# Mutating a minibinder against the PanD regulatory factor

The target, the PanD regulatory factor from Pseudomonadota: MKLTVECLTRLSSQDKIDLAKIWPHQNIELLEEGLTPDRRLFTARFNDRLLGGVLVEIEGEYAELSDLMVREVTRRRGVGQLLIDEARRQLPEVKEWWLATANHAAIKEEVLARFMVSCGFSPVSGGWRYIRRKETPLILDVINPEKP

The starting binder, 65 residues long: ESIEELIERLANVQNAEEFREVYREIKEFKKEYGMTREQRRAFRQTLRAALHFLGELNLAAALAQ

This is the structural model for those sequences.
Amino acid sequence: MKLTVECLTRLSSQDKIDLAKIWPHQNIELLEEGLTPDRRLFTARFNDRLLGGVLVEIEGEYAELSDLMVREVTRRRGVGQLLIDEARRQLPEVKEWWLATANHAAIKEEVLARFMVSCGFSPVSGGWRYIRRKETPLILDVINPEKP
Amino acid sequence: ESIEELIERLANVQNAEEFREVYREIKEFKKEYGMTREQRRAFRQTLRAALHFLGELNLAAALAQ
């Protein structure tokens, strides 16, 4: 019941074990050493165990999601969405998000597509793009008494 | 050494020590001179590939034992 998304800067020994199960092809030690304010690791934690993660490369108002991976849990389908939602919530200055299909070849294309659509991304050449929408200026409508 | 040459070295690292050395040099370059958007994109793609390559080497070494 305690599912959280964290932006990690250091990995405990157990975190490294959990991530190695999620990303067996990833060099977890070097990944940790390479984390910076512009290259962040967001992870989903449940009862002190990591269930998924995603890397975020930040460049001004632009960010790229890579190496998205979540353990298969039939009752925990929402873990991936929570990862993406929380990353976007913690990085409000990022206006454009991108995910390259080529970097996620281990995920069946149709599965990835349904997931990215559920997260609000649109297909583009080579991947998926999310543009943060403009807010509706409701206050301006109220302040202008000449409008009906 | 140009950032393009550093990225090429990153693409060719064969072990963690080489990775750490070139990664440190790239970070120093970025701090001192900055990087263009295209240079950062090339760096990110190469960095991802290098980490996966070194991760595969670790996995292969573990399986050989």

The site on the target includes a helical patch (L30, E33, G34), a neighbouring loop (P24 to N27) and a largely acidic region (D38, E57, E59, E64, D67) that also holds R39. The binder meets it with helices 2 and 3.

All structures and outcomes here are computed, with each verdict on binding drawn from a modelled interface rather than a measurement. Each step mutates the best design so far, called the template, and is compared with it.

## Step 1: L51Q and H52L

In binder helix 3, L51 rests on target L30 and shares a backbone hydrogen bond with N27. Binder H52 lies against target H25 and hydrogen-bonds to Q26 and D67. What happens with glutamine at 51 and leucine at 52?

Prediction: The pair is predicted to be strongly deleterious, and the template stays. The binder cannot be placed reliably, so lost nonpolar contact and lost hydrogen bonds are only possible causes.

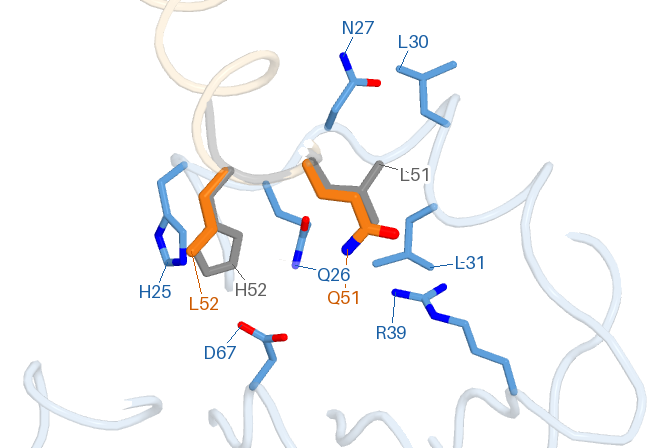
L51Q and H52L laid onto the earlier pose, with old side chains gray, new ones orange and target residues, including H25, L30 and D67, blue. In every panel, a dashed line is a polar contact in that particular model; the text goes by what most predictions agree on, which may be fewer bonds.

## Step 2: H52K and E56Y

Binder H52 and E56, both in helix 3, share contact with target H25. How do lysine and tyrosine fare in their places?

Prediction: A much weaker binder is expected. No dependable arrangement of the complex emerges, and either mutation could be responsible.

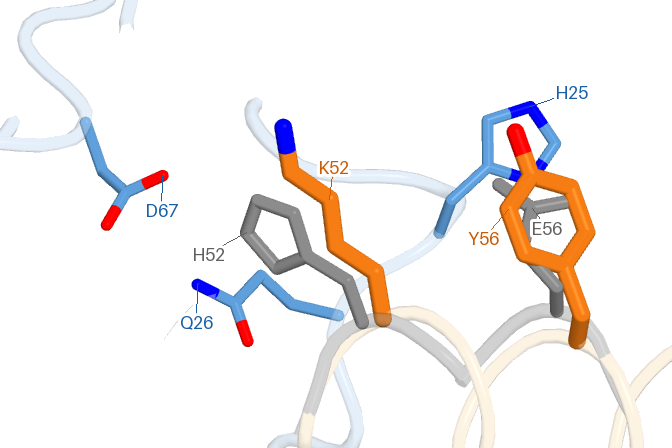
H52K and E56Y with target H25, Q26 and D67.

## Step 3: Y23F and H52Q

Binder Y23, in helix 2, lies over target G34 and hydrogen-bonds to its backbone. What if it loses its hydroxyl while glutamine replaces H52 beside target H25, Q26 and D67?

Prediction: This variant is expected to be a weaker binder. Its position on the target is uncertain, leaving no contacts to explain the loss.

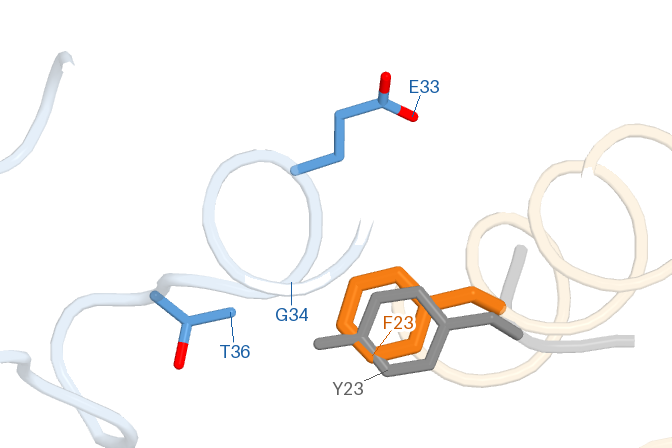
Y23F with target E33, G34 and T36.

## Step 4: H52T and L59V

Binder H52 links target Q26 and D67, while L59, further along helix 3, grazes target P24. What follows from the smaller threonine and valine?

Prediction: Together they are predicted to be deleterious, and the binding mode is unresolved. Both new residues are beta-branched, which might unsettle the helix.

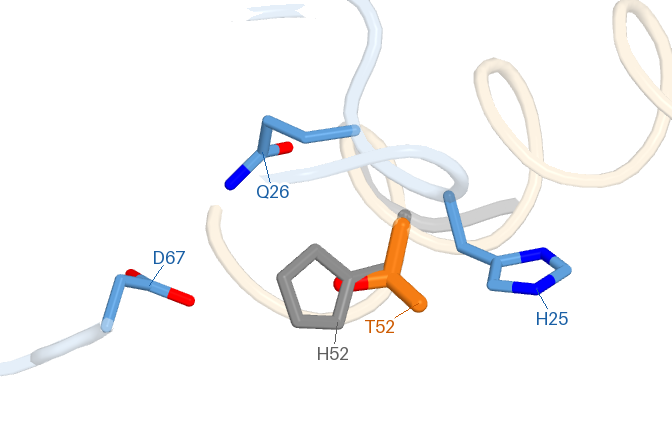
H52T with target H25, Q26 and D67.

## Step 5: Y23F and G55T

Binder G55, in helix 3, skims the target loop from P24 to N27. What does threonine do there, combined with removing the Y23 hydroxyl that bonds to target G34?

Prediction: Binding is expected to be much weaker. The complex cannot be modelled with confidence, though threonine may crowd the loop.

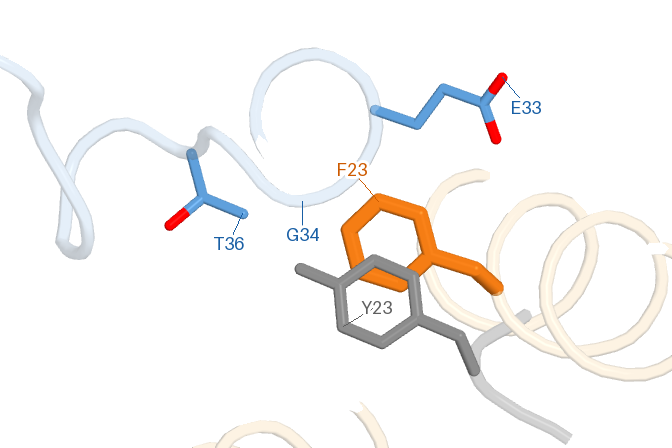
Y23F beside target E33, G34 and T36.

## Step 6: E56L

Binder E56 sits against target H25. How does the nonpolar leucine compare?

Prediction: The mutation is predicted to be deleterious, so the starting design remains the template. Leucine still meets H25, which suggests that glutamate's charge or polarity suits this histidine better than contact alone.

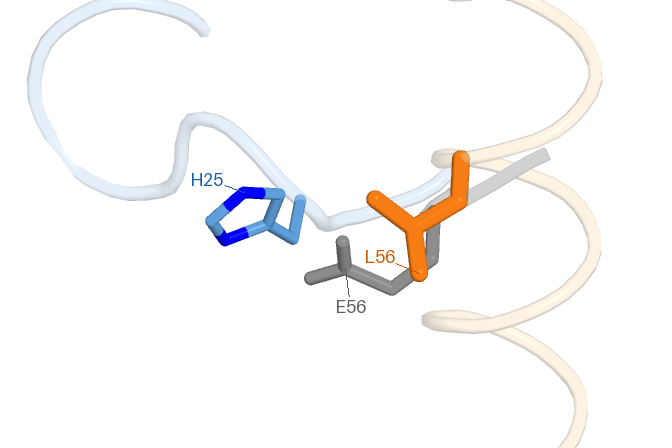
E56L with target H25.

## Step 7: F19W and L47N

Binder F19, in helix 2, contacts target L30, and L47, in helix 3, leans on target R39. What comes of tryptophan at 19 and asparagine at 47?

Prediction: The variant is expected to be a stronger binder and becomes the template. W19 spans target L30, E33 and G34, while N47 only brushes R39 and binder L54 eases away from L30. The broader ring plausibly covers the target helix better, but neither mutation is tested alone.

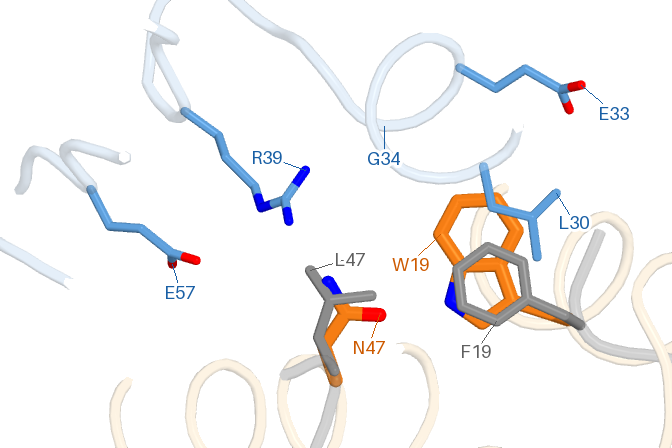
F19W and L47N with target L30, E33, G34 and R39.

## Step 8: H52V and N58Q

Binder H52 now rests on target Q26 and hydrogen-bonds to D67, and N58, also in helix 3, just reaches target N27. What is the effect of valine and glutamine?

Prediction: A weaker binder is expected. V52 has only slight contact with target H25, as Q58 has with Q26 and N27. Valine may suit these polar surroundings poorly, although Q58 could share the blame.

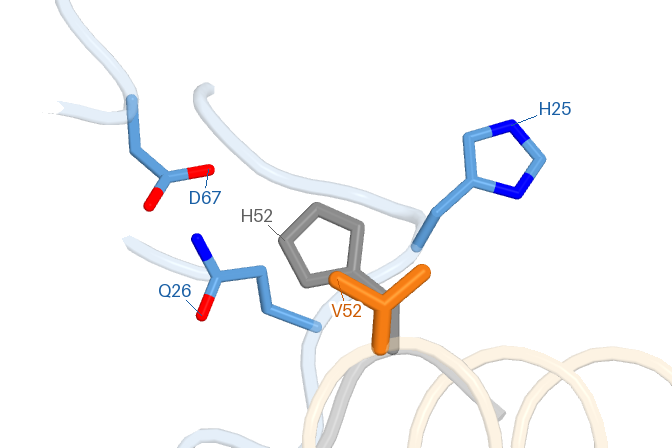
H52V with target H25, Q26 and D67.

## Step 9: Y23F and R40K

Binder Y23 hydrogen-bonds to target G34, and R40, in helix 3, forms a salt bridge with target E59. Do two conservative replacements matter?

Prediction: They are predicted to be neutral and are not kept. F23 still covers G34 and K40 still pairs with E59, so the tyrosine's hydrogen bond appears dispensable in this template.

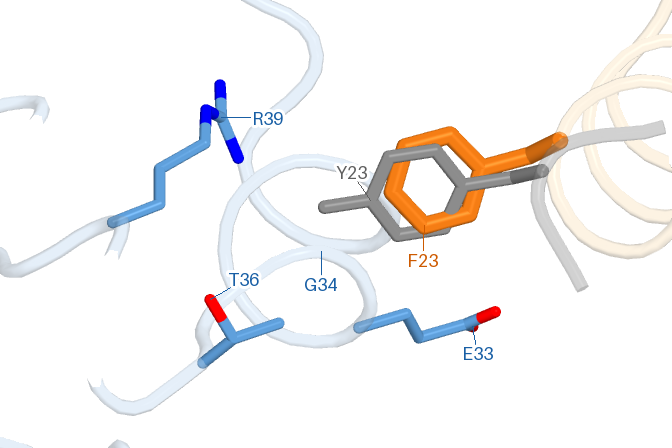
Y23F with target E33, G34, T36 and R39.

## Step 10: R44G and L54P

In binder helix 3, R44 lies along target E57 and forms salt bridges with E59 and E64, while L54 lightly touches target N27 and L30. What do glycine and proline bring?

Prediction: The pair is predicted to be highly deleterious, with no trustworthy placement of the binder. Glycine cannot make those salt bridges, and both new residues tend to destabilize helices, so several causes are plausible.

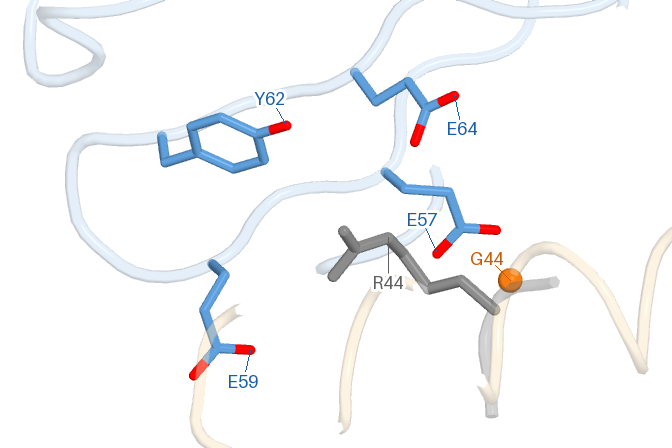
R44G with target E57, E59, Y62 and E64.

## Step 11: A16M and K27Y

In binder helix 2, A16 contacts target L30 and K27 grazes target T36. How does the design respond to methionine and tyrosine?

Prediction: It is expected to be a weaker binder. It docks differently, with Y27 hydrogen-bonding to target S66 and D67 and touching N103, and M16 brushing S125 and G126. The new contacts apparently do not make up for leaving the earlier arrangement.

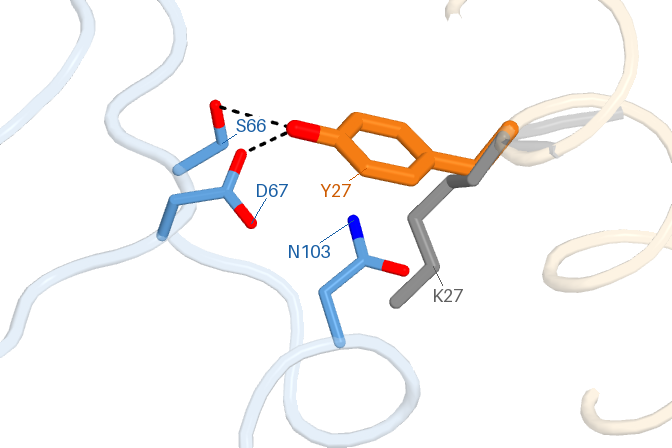
K27Y with target S66, D67 and N103, the old binder laid onto the new pose.

## Step 12: H52K

Binder H52 touches target Q26 and hydrogen-bonds to D67. What does lysine do on its own?

Prediction: The mutation is predicted to be neutral, and the template keeps histidine. K52 only skims target H25, but binder R44 gains a salt bridge with target E57 and L54 settles back on target L30. These gains may compensate, and the bond to D67 seems not to be essential here.

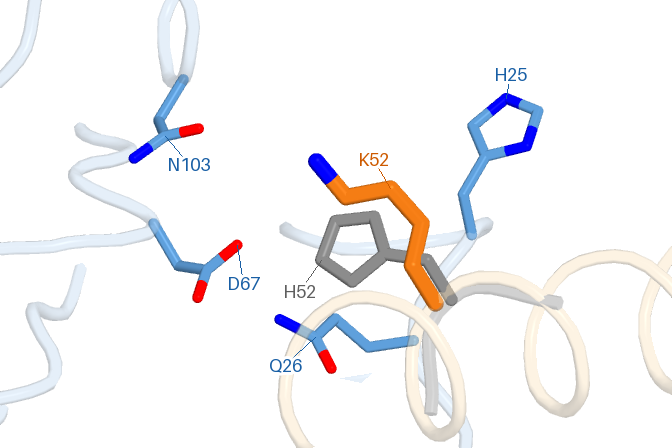
H52K with target H25, Q26, D67 and N103.

## Step 13: Y23L and R48K

Binder Y23 covers target G34. R48, in helix 3, forms a salt bridge with target D67 and a hydrogen bond with N103. What if they become leucine and lysine?

Prediction: A far weaker binder is expected, and its docking is uncertain. Losing the flat ring, arginine's hydrogen-bonding capacity or both could account for this.

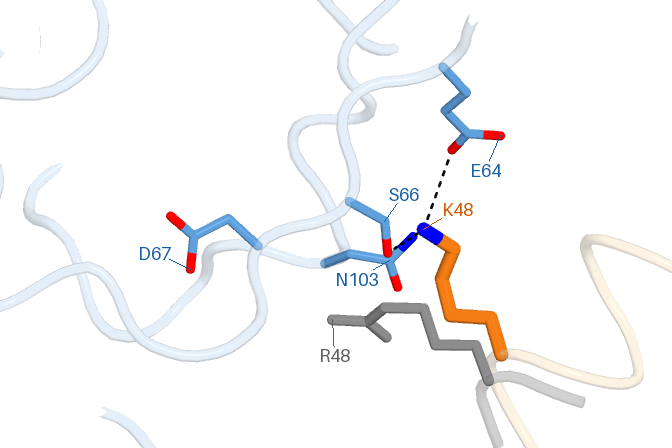
R48K with target E64, S66, D67 and N103.

## Step 14: R40A

Binder R40 lies against target E59 and pairs with its charge. What happens when it is trimmed to alanine?

Prediction: R40A is predicted to be beneficial and joins the template. A40 still touches E59, without the salt bridge. The contacts do not explain the gain, though alanine's preference for helices may contribute.

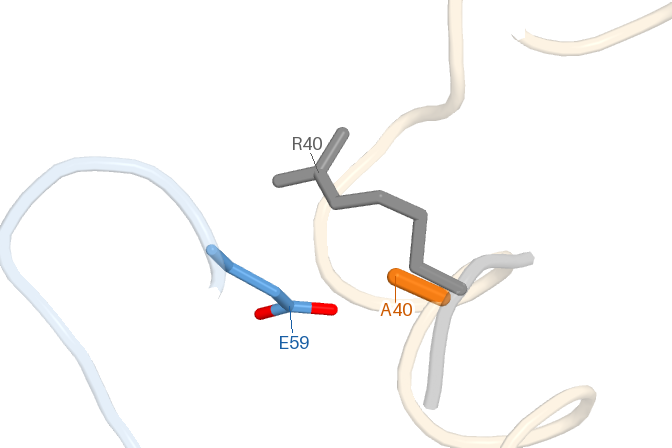
R40A with target E59.

## Step 15: L59Y

In this template, binder L59 rests on target H25. How does tyrosine compare?

Prediction: A stronger binder is expected, and the mutation is carried forward. Y59 lies against both P24 and H25 of the target. Aromatic side chains often stack well with proline and histidine, which may outweigh losing binder A40's contact with target E59 and R44's salt bridge with target E64.

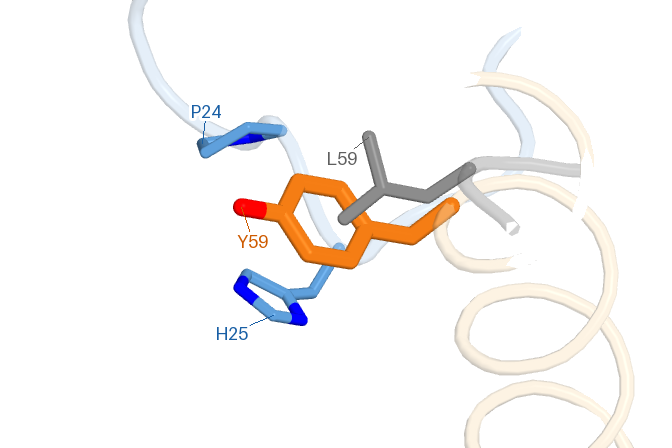
L59Y with target P24 and H25.

## Step 16: A16P and Y23F

Binder A16 touches target L30, and Y23 hydrogen-bonds to the backbone of target G34. What results from proline and phenylalanine?

Prediction: The pair is predicted to be beneficial, and both enter the template. P16 stays on L30 and F23 on G34, without the hydrogen bond. Binder R41 gains a salt bridge with target E59, while R48 comes near the like-charged target R39. Proline may suit the start of helix 2, but its share of the gain is not isolated.

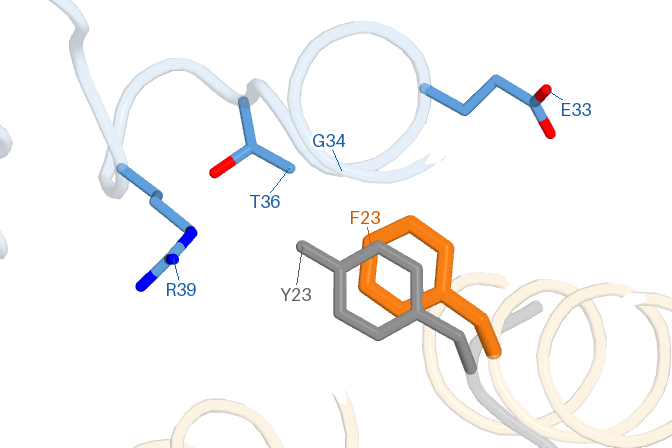
Y23F near target E33, G34, T36 and R39.

## Step 17: R37N and L54Y

In binder helix 3, R37 contacts target E59 and L54 contacts target L30. How do asparagine and tyrosine perform?

Prediction: This is expected to be a much weaker binder. N37 hardly reaches E59, Y54 remains on L30, and binder H52 loses its hydrogen bond to target D67. Tyrosine's bulk or the loss of a positive charge near the acidic region may be responsible.

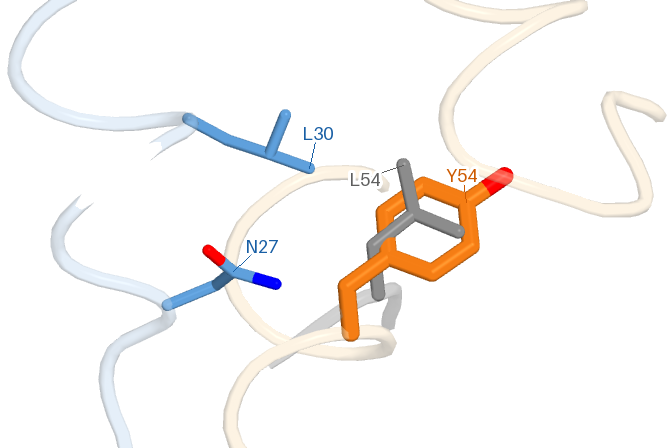
L54Y with target N27 and L30.

## Step 18: F23E and R37M

Binder F23 lies over target G34, and R37 against target E59. What do glutamate and methionine change?

Prediction: They are predicted to be strongly deleterious. E23 forms a salt bridge with target R39 and M37 touches E59 and Y62, while binder K30, A40 and F43 also gain contacts. However, binder W19 leaves target E33 and G34, and R41 loses its salt bridge. Aromatic cover of the target helix may be worth more than the added contacts.

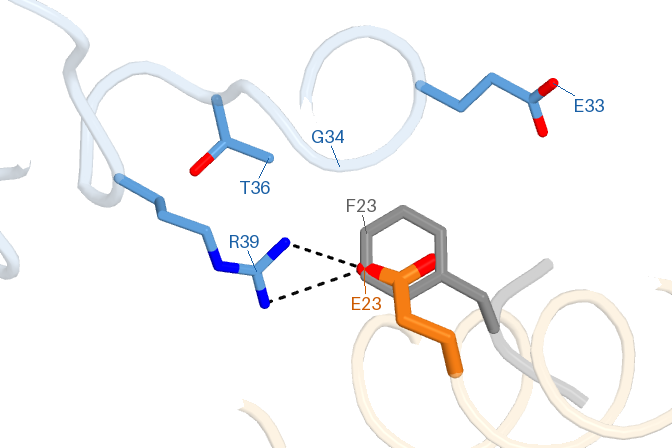
F23E with target E33, G34, T36 and R39.

## Step 19: G55L

Binder G55 passes close to target H25, Q26 and N27. What happens when it gains a leucine side chain?

Prediction: A much weaker binder is expected, with no reliable model of the complex. As with threonine in step 5, the likely reason is too little room beside the loop.

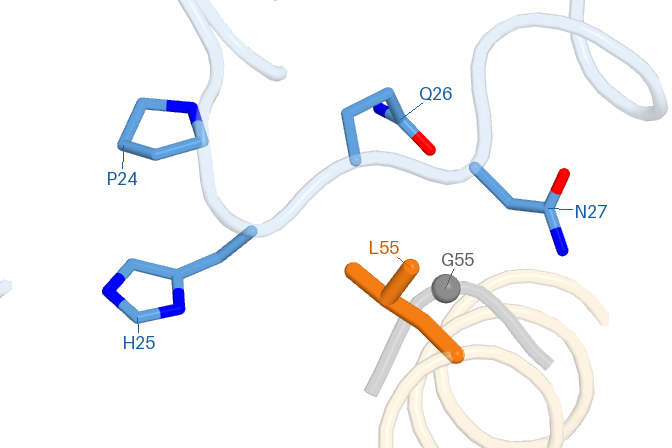
G55L with target P24, H25, Q26 and N27.

## The resulting design

The best design is the template from step 16, carrying A16P, F19W, Y23F, R40A, L47N and L59Y. It is expected to be a far stronger binder than the start, and its interface is modelled with confidence.

Its sequence: ESIEELIERLANVQNPEEWREVFREIKEFKKEYGMTREQARAFRQTNRAALHFLGELNYAAALAQ

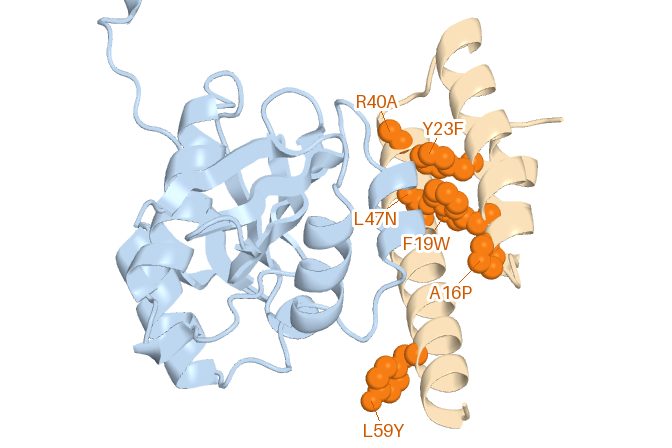
The final complex, target pale blue and binder pale orange, with side chains that differ from the start as orange spheres.

## What this target wants from a binder

On the target helix, the predictions favor aromatic cover, with binder W19 across target L30, E33 and G34, and phenylalanine or tyrosine at 23 over G34. Nonpolar binder residues P16, L51 and L54 surround target L30.

At the target loop, they favor tyrosine at binder position 59 against P24 and H25, glutamate at 56 beside H25, and glycine at 55. Binder H52 hydrogen-bonds to target D67, although lysine is tolerated in one template.

Basic side chains meet the target's acids in the final model: binder R20 pairs with target E33, K30 with D38, R41 and R44 with E59, and R48 with E57 and E64. Not every salt bridge helps, since alanine is favored at binder position 40.

The predictions argue most directly against bulk at binder position 55 and leucine at 56. On the less certain evidence of paired mutations, they also discourage nonaromatic residues at 23, a polar residue at 51, proline or tyrosine at 54, and replacing the arginines at 37, 44 and 48.